# A minibinder for an AraC-type helix-turn-helix protein

The site on this AraC-type helix-turn-helix protein poses a mixed chemical problem. An exposed strand edge offers backbone hydrogen bonds, nonpolar side chains beside it need covering, and neighboring helices mingle acidic and aromatic residues. An 85-residue minibinder has to meet them all with one fold. Nothing here is measured in a lab: the structures are computed, and so is every effect.

Target sequence: MVDIYIKDVSGNIIFREKMELSKVSELLLLVKKFTIPSSSLSGAGWTEKETDTFTAIAEMIGNELSRNFSIQELANHAGMNRTKLQAGFKQVYKKTINSFTHDLKMERAKVLLTAAQGIGLKEIAGMLGYRYTNHFSAAFKKKFGISPSTFKNNNYRN

Starting binder: MSEKDKKILREKLPIFYKMLEETKKKAKKKGIKRLELFIRKKDEKIDVEPSMPMTLYMIEANIEFVVLRIMRLLEKFLKEIKEKQ

Predicted complex (target, then binder):
Amino acid sequence: MVDIYIKDVSGNIIFREKMELSKVSELLLLVKKFTIPSSSLSGAGWTEKETDTFTAIAEMIGNELSRNFSIQELANHAGMNRTKLQAGFKQVYKKTINSFTHDLKMERAKVLLTAAQGIGLKEIAGMLGYRYTNHFSAAFKKKFGISPSTFKNNNYRN
Amino acid sequence: MSEKDKKILREKLPIFYKMLEETKKKAKKKGIKRLELFIRKKDEKIDVEPSMPMTLYMIEANIEFVVLRIMRLLEKFLKEIKEKQ
Repeated sequence: MVDIYIKDVSGNIIFREKMELSKVSELLLLVKKFTIPSSSLSGAGWTEKETDTFTAIAEMIGNELSRNFSIQELANHAGMNRTKLQAGFKQVYKKTINSFTHDLKMERAKVLLTAAQGIGLKEIAGMLGYRYTNHFSAAFKKKFGISPSTFKNNNYRN
Repeated sequence: MSEKDKKILREKLPIFYKMLEETKKKAKKKGIKRLELFIRKKDEKIDVEPSMPMTLYMIEANIEFVVLRIMRLLEKFLKEIKEKQ
């Protein structure tokens, strides 16, 4: 019997499944027997170390949204050239690094607008690495269809 | 990966899609971004537990990639078990 389980960072088990070892072998044989074109096997020759690097880059971005990392800075951190980093990141996350960063900033903005009583739009924009509040507001409206001010007001009424 | 390949993968490996969809739902509800998957066999003779990190971001963006990573981890696991027997 094989135990397959998933933990969070605190060590809590989120999911657990038991499987017979013979079932594991059967599943692997099925994958090997089906000729999936090599270009379609996502991860297309990316090693587990490279995949871990793309994960680390995504986390670094998410932890430091006020920092506007250049692609070159991220590439240096990853130990890759810019072209390789962008290609691998986009293949894994289905987004460019810039689009991924933008989407995270916008989702964080929603959290800050609902939870951060007494914090104005200028401060929120600064926390997300926007130098100008109007650029933040335009980006937010483009992403969600309403201004940050309208979003904040609607959330308090709801 | 083509839509045809995605369909085949889901048909042949439904247990991993179910596992990842449930994990995604629970992780979103709890605000958990970082996860680790473990595969373990432990008895009197064998103690093997390879793992791989993953994120909610990756599951949301490319579940097929995560399923293929799980299969590679299972392959590594079987190899380690054979080498210890």

The binder lays its first strand along the target's strand edge and surrounds that pairing with helices. Each mutant is built on the template, the best design so far, and compared with it. Swaps carry forward only when a mutant becomes the template.

## The paired strands and their flanking helices

F38W enlarges binder Phe38, which shares a backbone hydrogen bond with target Tyr5 and rests against Tyr5 and Lys7. Predicted binding is about the same. Trp38 keeps all these contacts, and binder Pro53 now meets target Asp52. The larger ring seems to find nothing that phenylalanine does not already reach.

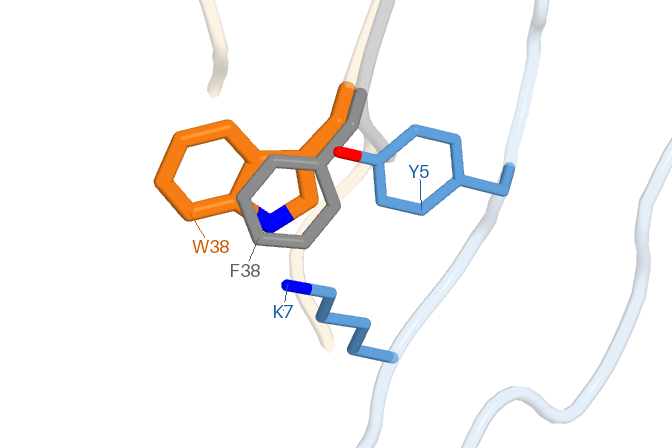
F38W, with the old side chain in gray, the new one in orange, and target Tyr5 and Lys7 in blue. Only one of the repeated predictions is pictured each time, with dashes for its possible hydrogen bonds; the text counts only contacts that most of the models share.

R40T and F65S come together. Binder Arg40 pairs through its backbone with target Asp3, while Phe65, in the binder's fourth helix, covers target Ser42, Gly43, Thr51 and Val92. The mutant is expected to bind about as well as the template. Thr40 preserves the pairing and touches target Asp3 and Tyr5, whereas Ser65 has no lasting contact. Farther off, the salt bridge from binder Arg34 to target Glu59 goes, and binder Met58 and Asn62 pick up target Thr55 and Tyr93, respectively. Perhaps the ring contributes little, or gains elsewhere offset its loss.

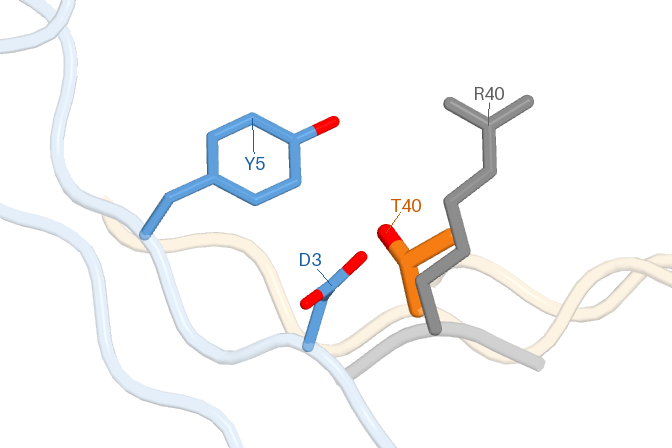
R40T beside target Asp3 and Tyr5.

E49S shortens Glu49, a binder loop residue that hydrogen-bonds to target Tyr5. The swap is predicted to make little difference to binding. Serine only grazes the tyrosine and the bond disappears, perhaps at little cost because water can satisfy the same groups.

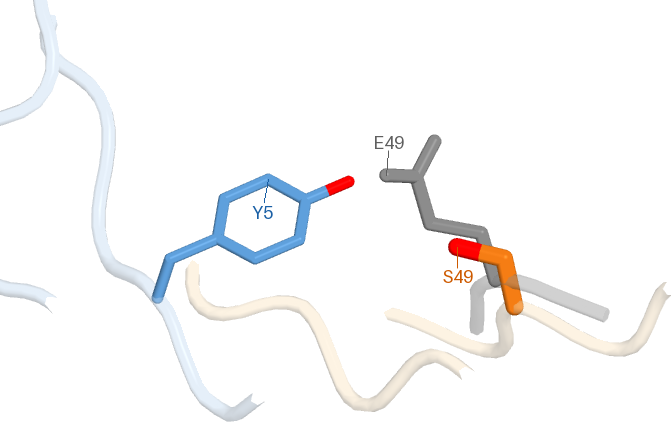
E49S near target Tyr5.

E22F and L68F add aromatic rings to separate helices. Binder Glu22 lies against target Phe15, and binder Leu68 against target Leu41. Together the swaps are predicted neither to strengthen nor to weaken binding. Each phenylalanine keeps its predecessor's partner and finds no other, while binder Lys26 loses its hydrogen bond to the backbone of target Ile14. Extra nonpolar bulk apparently offers little when it reaches no new part of the target.

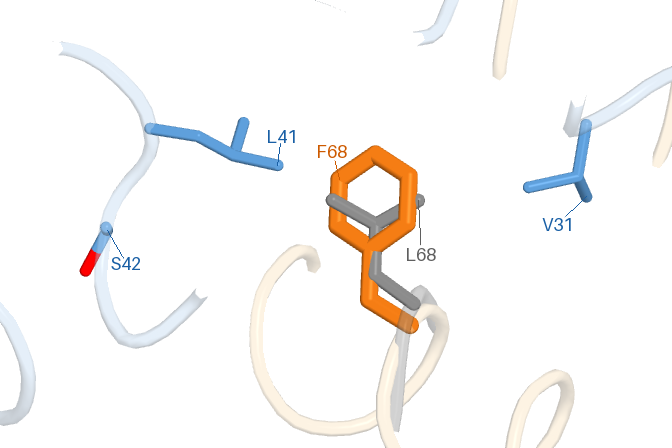
L68F among target Val31, Leu41 and Ser42.

R40W puts an indole where binder Arg40 makes its backbone bond to target Asp3. Expected binding holds steady. Trp40 retains the bond and also leans on Asp3. Because strands pair through main-chain atoms, the arginine side chain is probably dispensable.

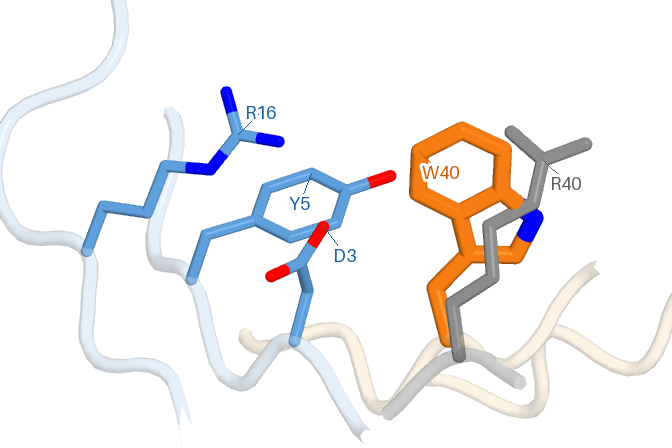
R40W with target Asp3, Tyr5 and Arg16.

I15P places proline in the binder's second helix, where Ile15 contacts target Glu17. This mutant is expected to be much the same binder as the template. Pro15 only brushes target Met19, and binder Met71 loses touch with target Leu27. Proline lacks the amide hydrogen that a helix normally uses, but this position lies near the start of the helix, which may explain the tolerance.

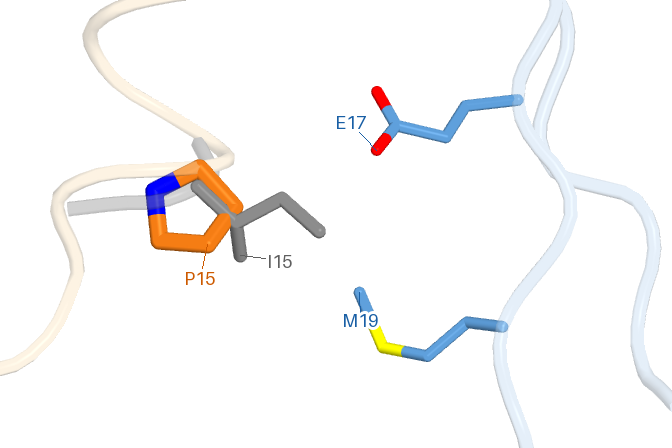
I15P near target Glu17 and Met19.

F38V and R40V both alter the binder's first strand. Phe38 pairs with target Tyr5 and lies over Tyr5 and Lys7, and Arg40 pairs with target Asp3. Computed binding stays level. Both backbone bonds survive. Val38 gives up the ring's side-chain contacts, but Val40 now touches Tyr5, and binder Glu36 forms a salt bridge with Lys7. Valine suits strands, and the neighbors may be making up for the missing ring.

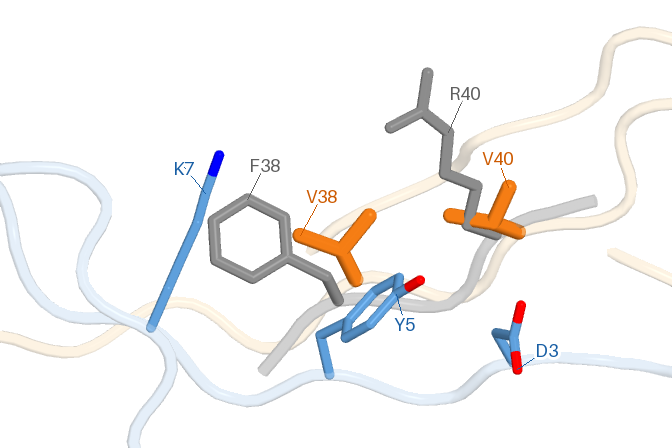
F38V and R40V opposite target Asp3, Tyr5 and Lys7.

M1Y and L37W change the binder's terminus and its first strand. Met1 has only glancing contact with target Ser40, Leu41 and Ser42, while Leu37 sits on target Ile4 and Ile6. No clear change in binding is predicted. Tyr1 remains peripheral, Trp37 covers the same isoleucines, and binder Ile39 and Lys41 gain contact with target Val2. The nonpolar patch seems to accept a larger residue without rewarding it.

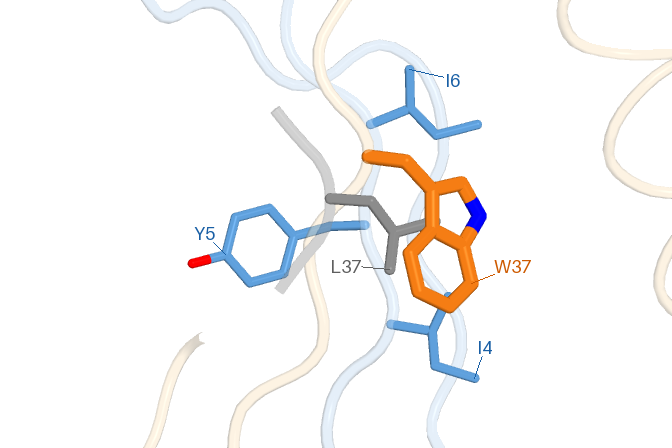
L37W against target Ile4, Tyr5 and Ile6.

M1Y is next combined with R40D, replacing the loosely placed Met1 and the arginine whose backbone pairs with target Asp3. The mutant is predicted to bind more weakly. Tyr1 scarcely reaches target Ser40. Asp40 keeps the backbone bond and touches target Tyr5, but it brings a negative charge close to Asp3, and binder Leu78 loses target Leu21. Repulsion is the likely cause, since threonine, tryptophan and valine are all tolerated at position 40 and M1Y has appeared in a neutral mutant. Neither swap is tested alone, however.

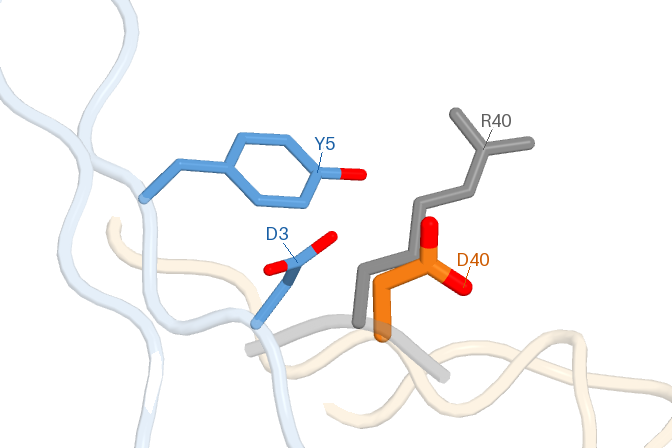
R40D beside target Asp3 and Tyr5.

I15Y gives the second helix a phenol ring where binder Ile15 meets target Glu17. The swap is predicted to leave binding essentially unchanged. Tyr15 hydrogen-bonds to Glu17 and rests on both it and target Met19, while binder Asp5 and Ile39 lose target Ile36 and Ile4, respectively. With proline also tolerated, the amount of contact at this position appears to matter little.

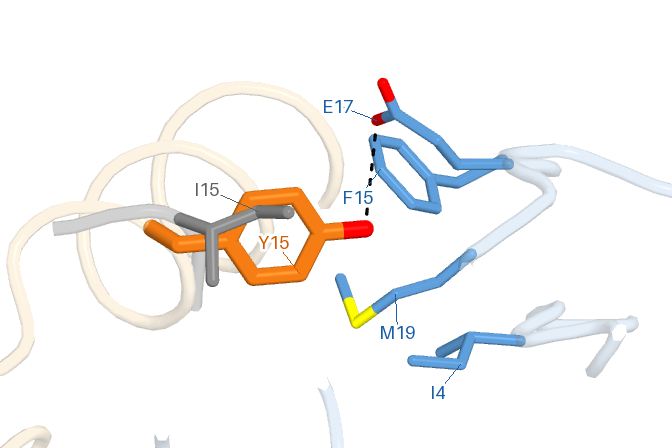
I15Y with target Ile4, Phe15, Glu17 and Met19.

## The target's helical surfaces

Y57K exchanges a ring for a flexible, positively charged side chain in the binder's third helix. Tyr57 lies against target Ala58, Tyr93, Phe100 and Leu104. The swap is predicted to strengthen binding, and this mutant becomes the template. Lys57 makes only light contact with Tyr93 and Leu104, and some contacts elsewhere lapse, including the salt bridge from binder Arg69 to target Glu48. The contacts do not explain the gain. One possibility is that the rigid ring fits this spot awkwardly and lysine adapts more easily.

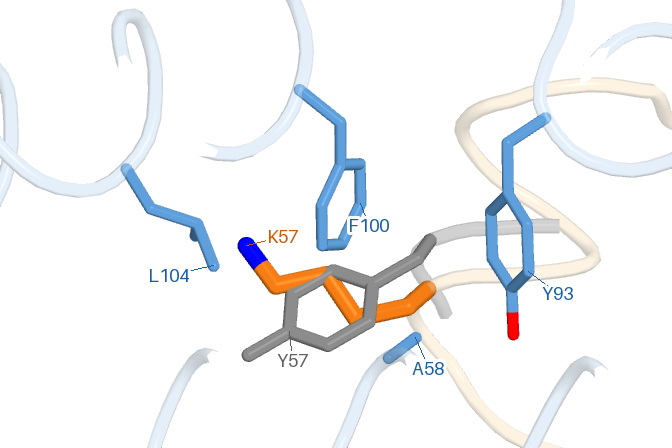
Y57K facing target Ala58, Tyr93, Phe100 and Leu104.

M71F and F77N are made in the fourth helix of the Lys57 template. Binder Met71 covers target Leu27, Leu28 and Val31, and binder Phe77 touches target Val2. The result is expected to be a weaker binder. Phe71 keeps the methionine's partners, but Asn77 finds no stable contact, and a new backbone bond between binder Lys42 and target Met1 evidently does not compensate. Losing nonpolar cover at position 77 is a plausible reason, although a poor fit of the stiffer Phe71 cannot be excluded.

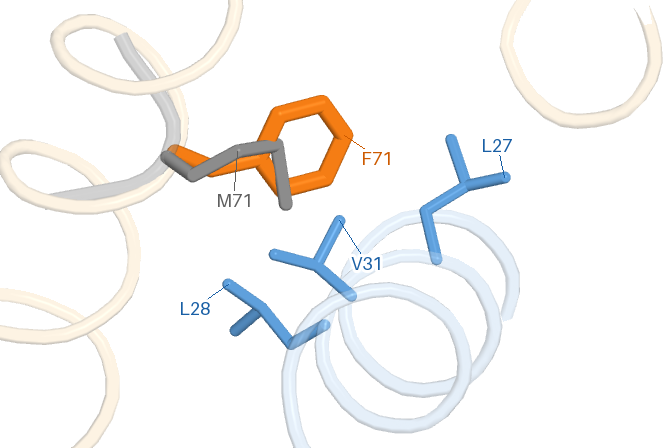
M71F against target Leu27, Leu28 and Val31.

P53K and M58Q alter the binder's second strand and third helix. Pro53 just reaches target Asp52, while Met58 rests on target Thr55 and Val92. This mutant is predicted to bind more tightly, so both swaps join Y57K in the template. Gln58 hydrogen-bonds to target Thr55 and Tyr93 while lying against Val92 and Tyr93. Lys53 only skims target Glu48 and Asp52, though its charge complements theirs. Binder Arg69 also regains its salt bridge with Glu48, and binder Phe77 reaches target Leu21. Glutamine, similar to methionine in length, may suit this spot because its amide can pair with the nearby polar groups, but the gain belongs to the two swaps together.

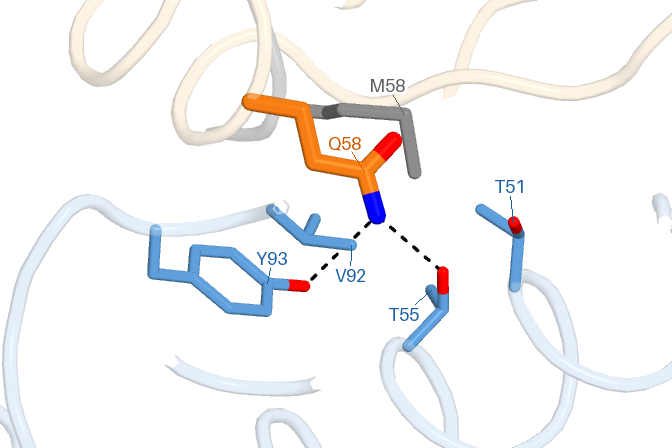
M58Q among target Thr51, Thr55, Val92 and Tyr93.

## The rim of the site and the acidic patch

K6E and K41Y remove two binder lysines. Lys6 sits near the like charge of target Lys94, and Lys41 touches target Leu21. Predicted binding is comparable to the template's. Glu6 forms a salt bridge with Lys94, as does binder Glu64. Tyr41 has only faint contact with target Met1, Val2 and Leu21, while binder Ile81 now meets Leu21. The new ion pairs may be worth little in competition with water, or the looser contact at position 41 may cancel them.

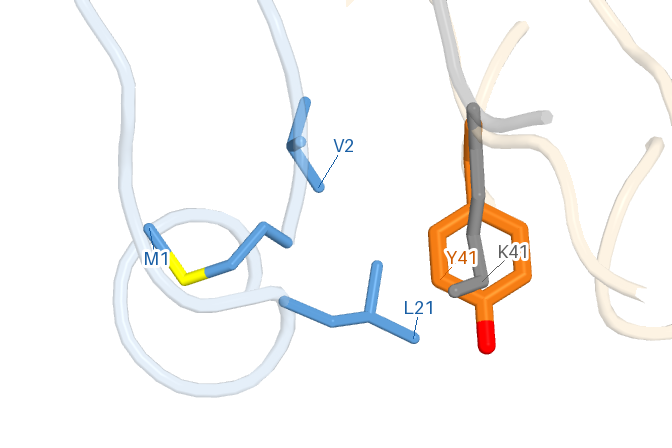
K41Y near target Met1, Val2 and Leu21.

I15Q and R72K replace binder Ile15, which contacts target Glu17, and binder Arg72, which hydrogen-bonds to the backbone of target Trp46. The pair is predicted to weaken binding. Gln15 merely brushes target Met19, Lys23 and Leu27, and Lys72 holds no steady partner. Binder Lys57, Met71 and Phe77 also lose target Phe100, Leu27 and Leu21, respectively. Position 15 accepts very different residues in the starting template, so suspicion falls on R72K, without proof. Lysine keeps the charge but lacks the reach and hydrogen-bonding geometry of arginine.

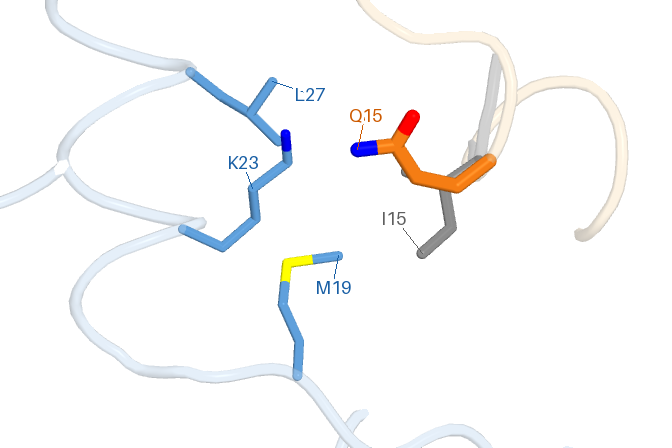
I15Q, with the old binder laid onto the new pose, near target Met19, Lys23 and Leu27.

M54F introduces a ring in the binder's second strand, where Met54 rests on target Ile6. The mutant is expected to be neither a stronger nor a weaker binder. Phe54 touches the same isoleucine and no other contact changes, suggesting that either nonpolar side chain covers it adequately.

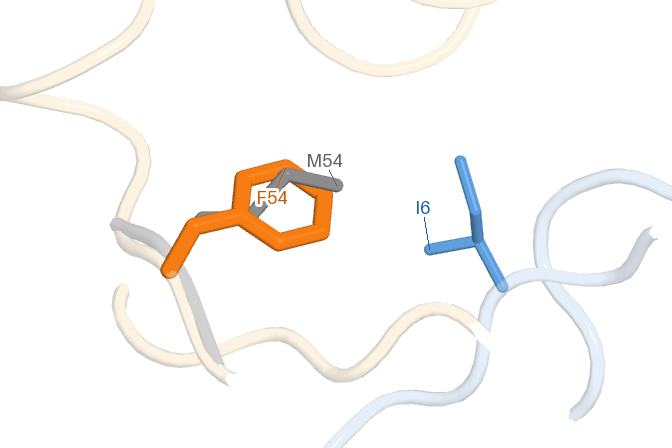
M54F beside target Ile6.

T55Y enlarges the next binder residue, Thr55, which lightly touches the target's own Thr55 along with its Glu59 and Tyr93. Binding is predicted to be far weaker. The new tyrosine hydrogen-bonds to target Asp52 and lies on target Thr55, and binder Lys53 gains a salt bridge with Asp52. However, binder Lys57 loses target Phe100, and binder Phe65 loses target Gln91. The bulky ring may push the neighboring helices out of their preferred fit, though the contacts alone do not account for so large a drop.

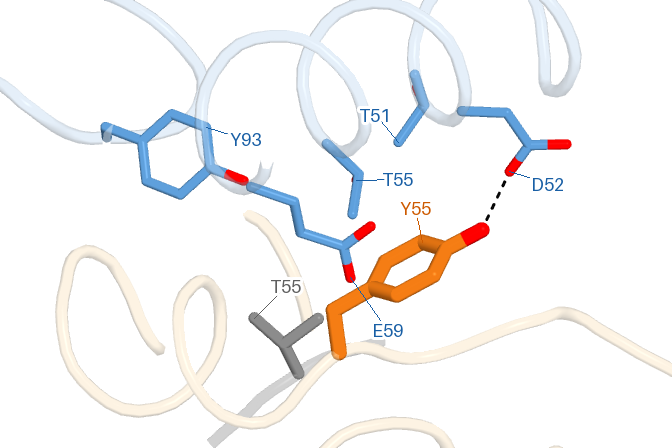
T55Y facing target Thr51, Asp52, Thr55, Glu59 and Tyr93.

M1I and R69N change the binder's terminus and fourth helix. Met1 has no persistent contact in this template, whereas Arg69 forms a salt bridge with target Glu48 and leans on target Thr51. This mutant is expected to be a much weaker binder. Ile1 is likewise unengaged, and Asn69 only grazes target Ala44 and Gly45. Binder Arg34 also loses target Val9 and its salt bridge with Glu59. The likelier cause is the loss of a long, positive side chain at the acidic patch, although the swaps are not separated. The Glu48 bridge may not be the whole story, since Y57K improves the prediction while losing it.

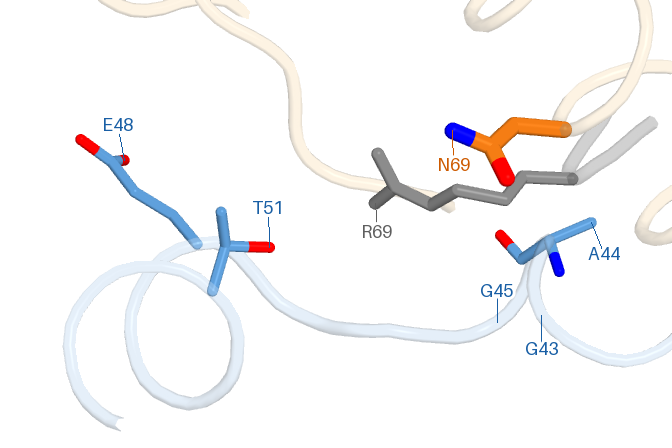
R69N with target Gly43, Ala44, Gly45, Glu48 and Thr51.

## The whole interface

The best design carries P53K, Y57K and M58Q, and it is predicted to bind far more tightly than the starting binder, with a confidently modelled interface.

Final binder: MSEKDKKILREKLPIFYKMLEETKKKAKKKGIKRLELFIRKKDEKIDVEPSMKMTLKQIEANIEFVVLRIMRLLEKFLKEIKEKQ

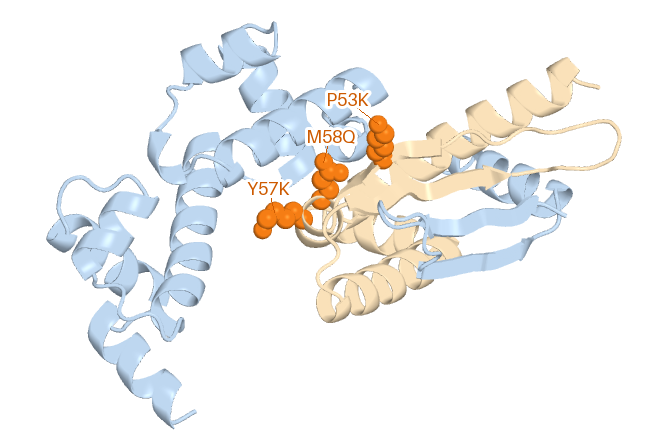
The final complex, with the target in pale blue, the binder in pale orange, and the side chains changed by P53K, Y57K and M58Q as orange spheres.

The predictions favor a binder that pairs with the target's strand edge, using the backbone of positions 36, 38 and 40 against target Lys7, Tyr5 and Asp3. Side chains at 38 and 40 can vary widely, but an acid opposite Asp3 is best avoided. Nonpolar binder residues at 19, 35, 37, 39 and 54 cover the patch around target Ile4 and Ile6, and enlarging 37 or 54 brings no predicted benefit. Binder positions 71, 74, 77 and 78 cover target Val2 and the helix from Leu21 to Val31, and are probably best kept nonpolar.

Across the target's other helices, the predictions favor flexible, polar side chains on the binder: lysine over tyrosine at 57, and glutamine at 58, bonded to target Thr55 and Tyr93, together with lysine at 53 near the acidic patch. They also favor keeping the small threonine at binder position 55 and, on the evidence of paired swaps, arginine at 69 for target Glu48 and at 72 for the backbone of target Trp46. A bulky ring at 55 and shorter replacements for those arginines are the changes to avoid on this side.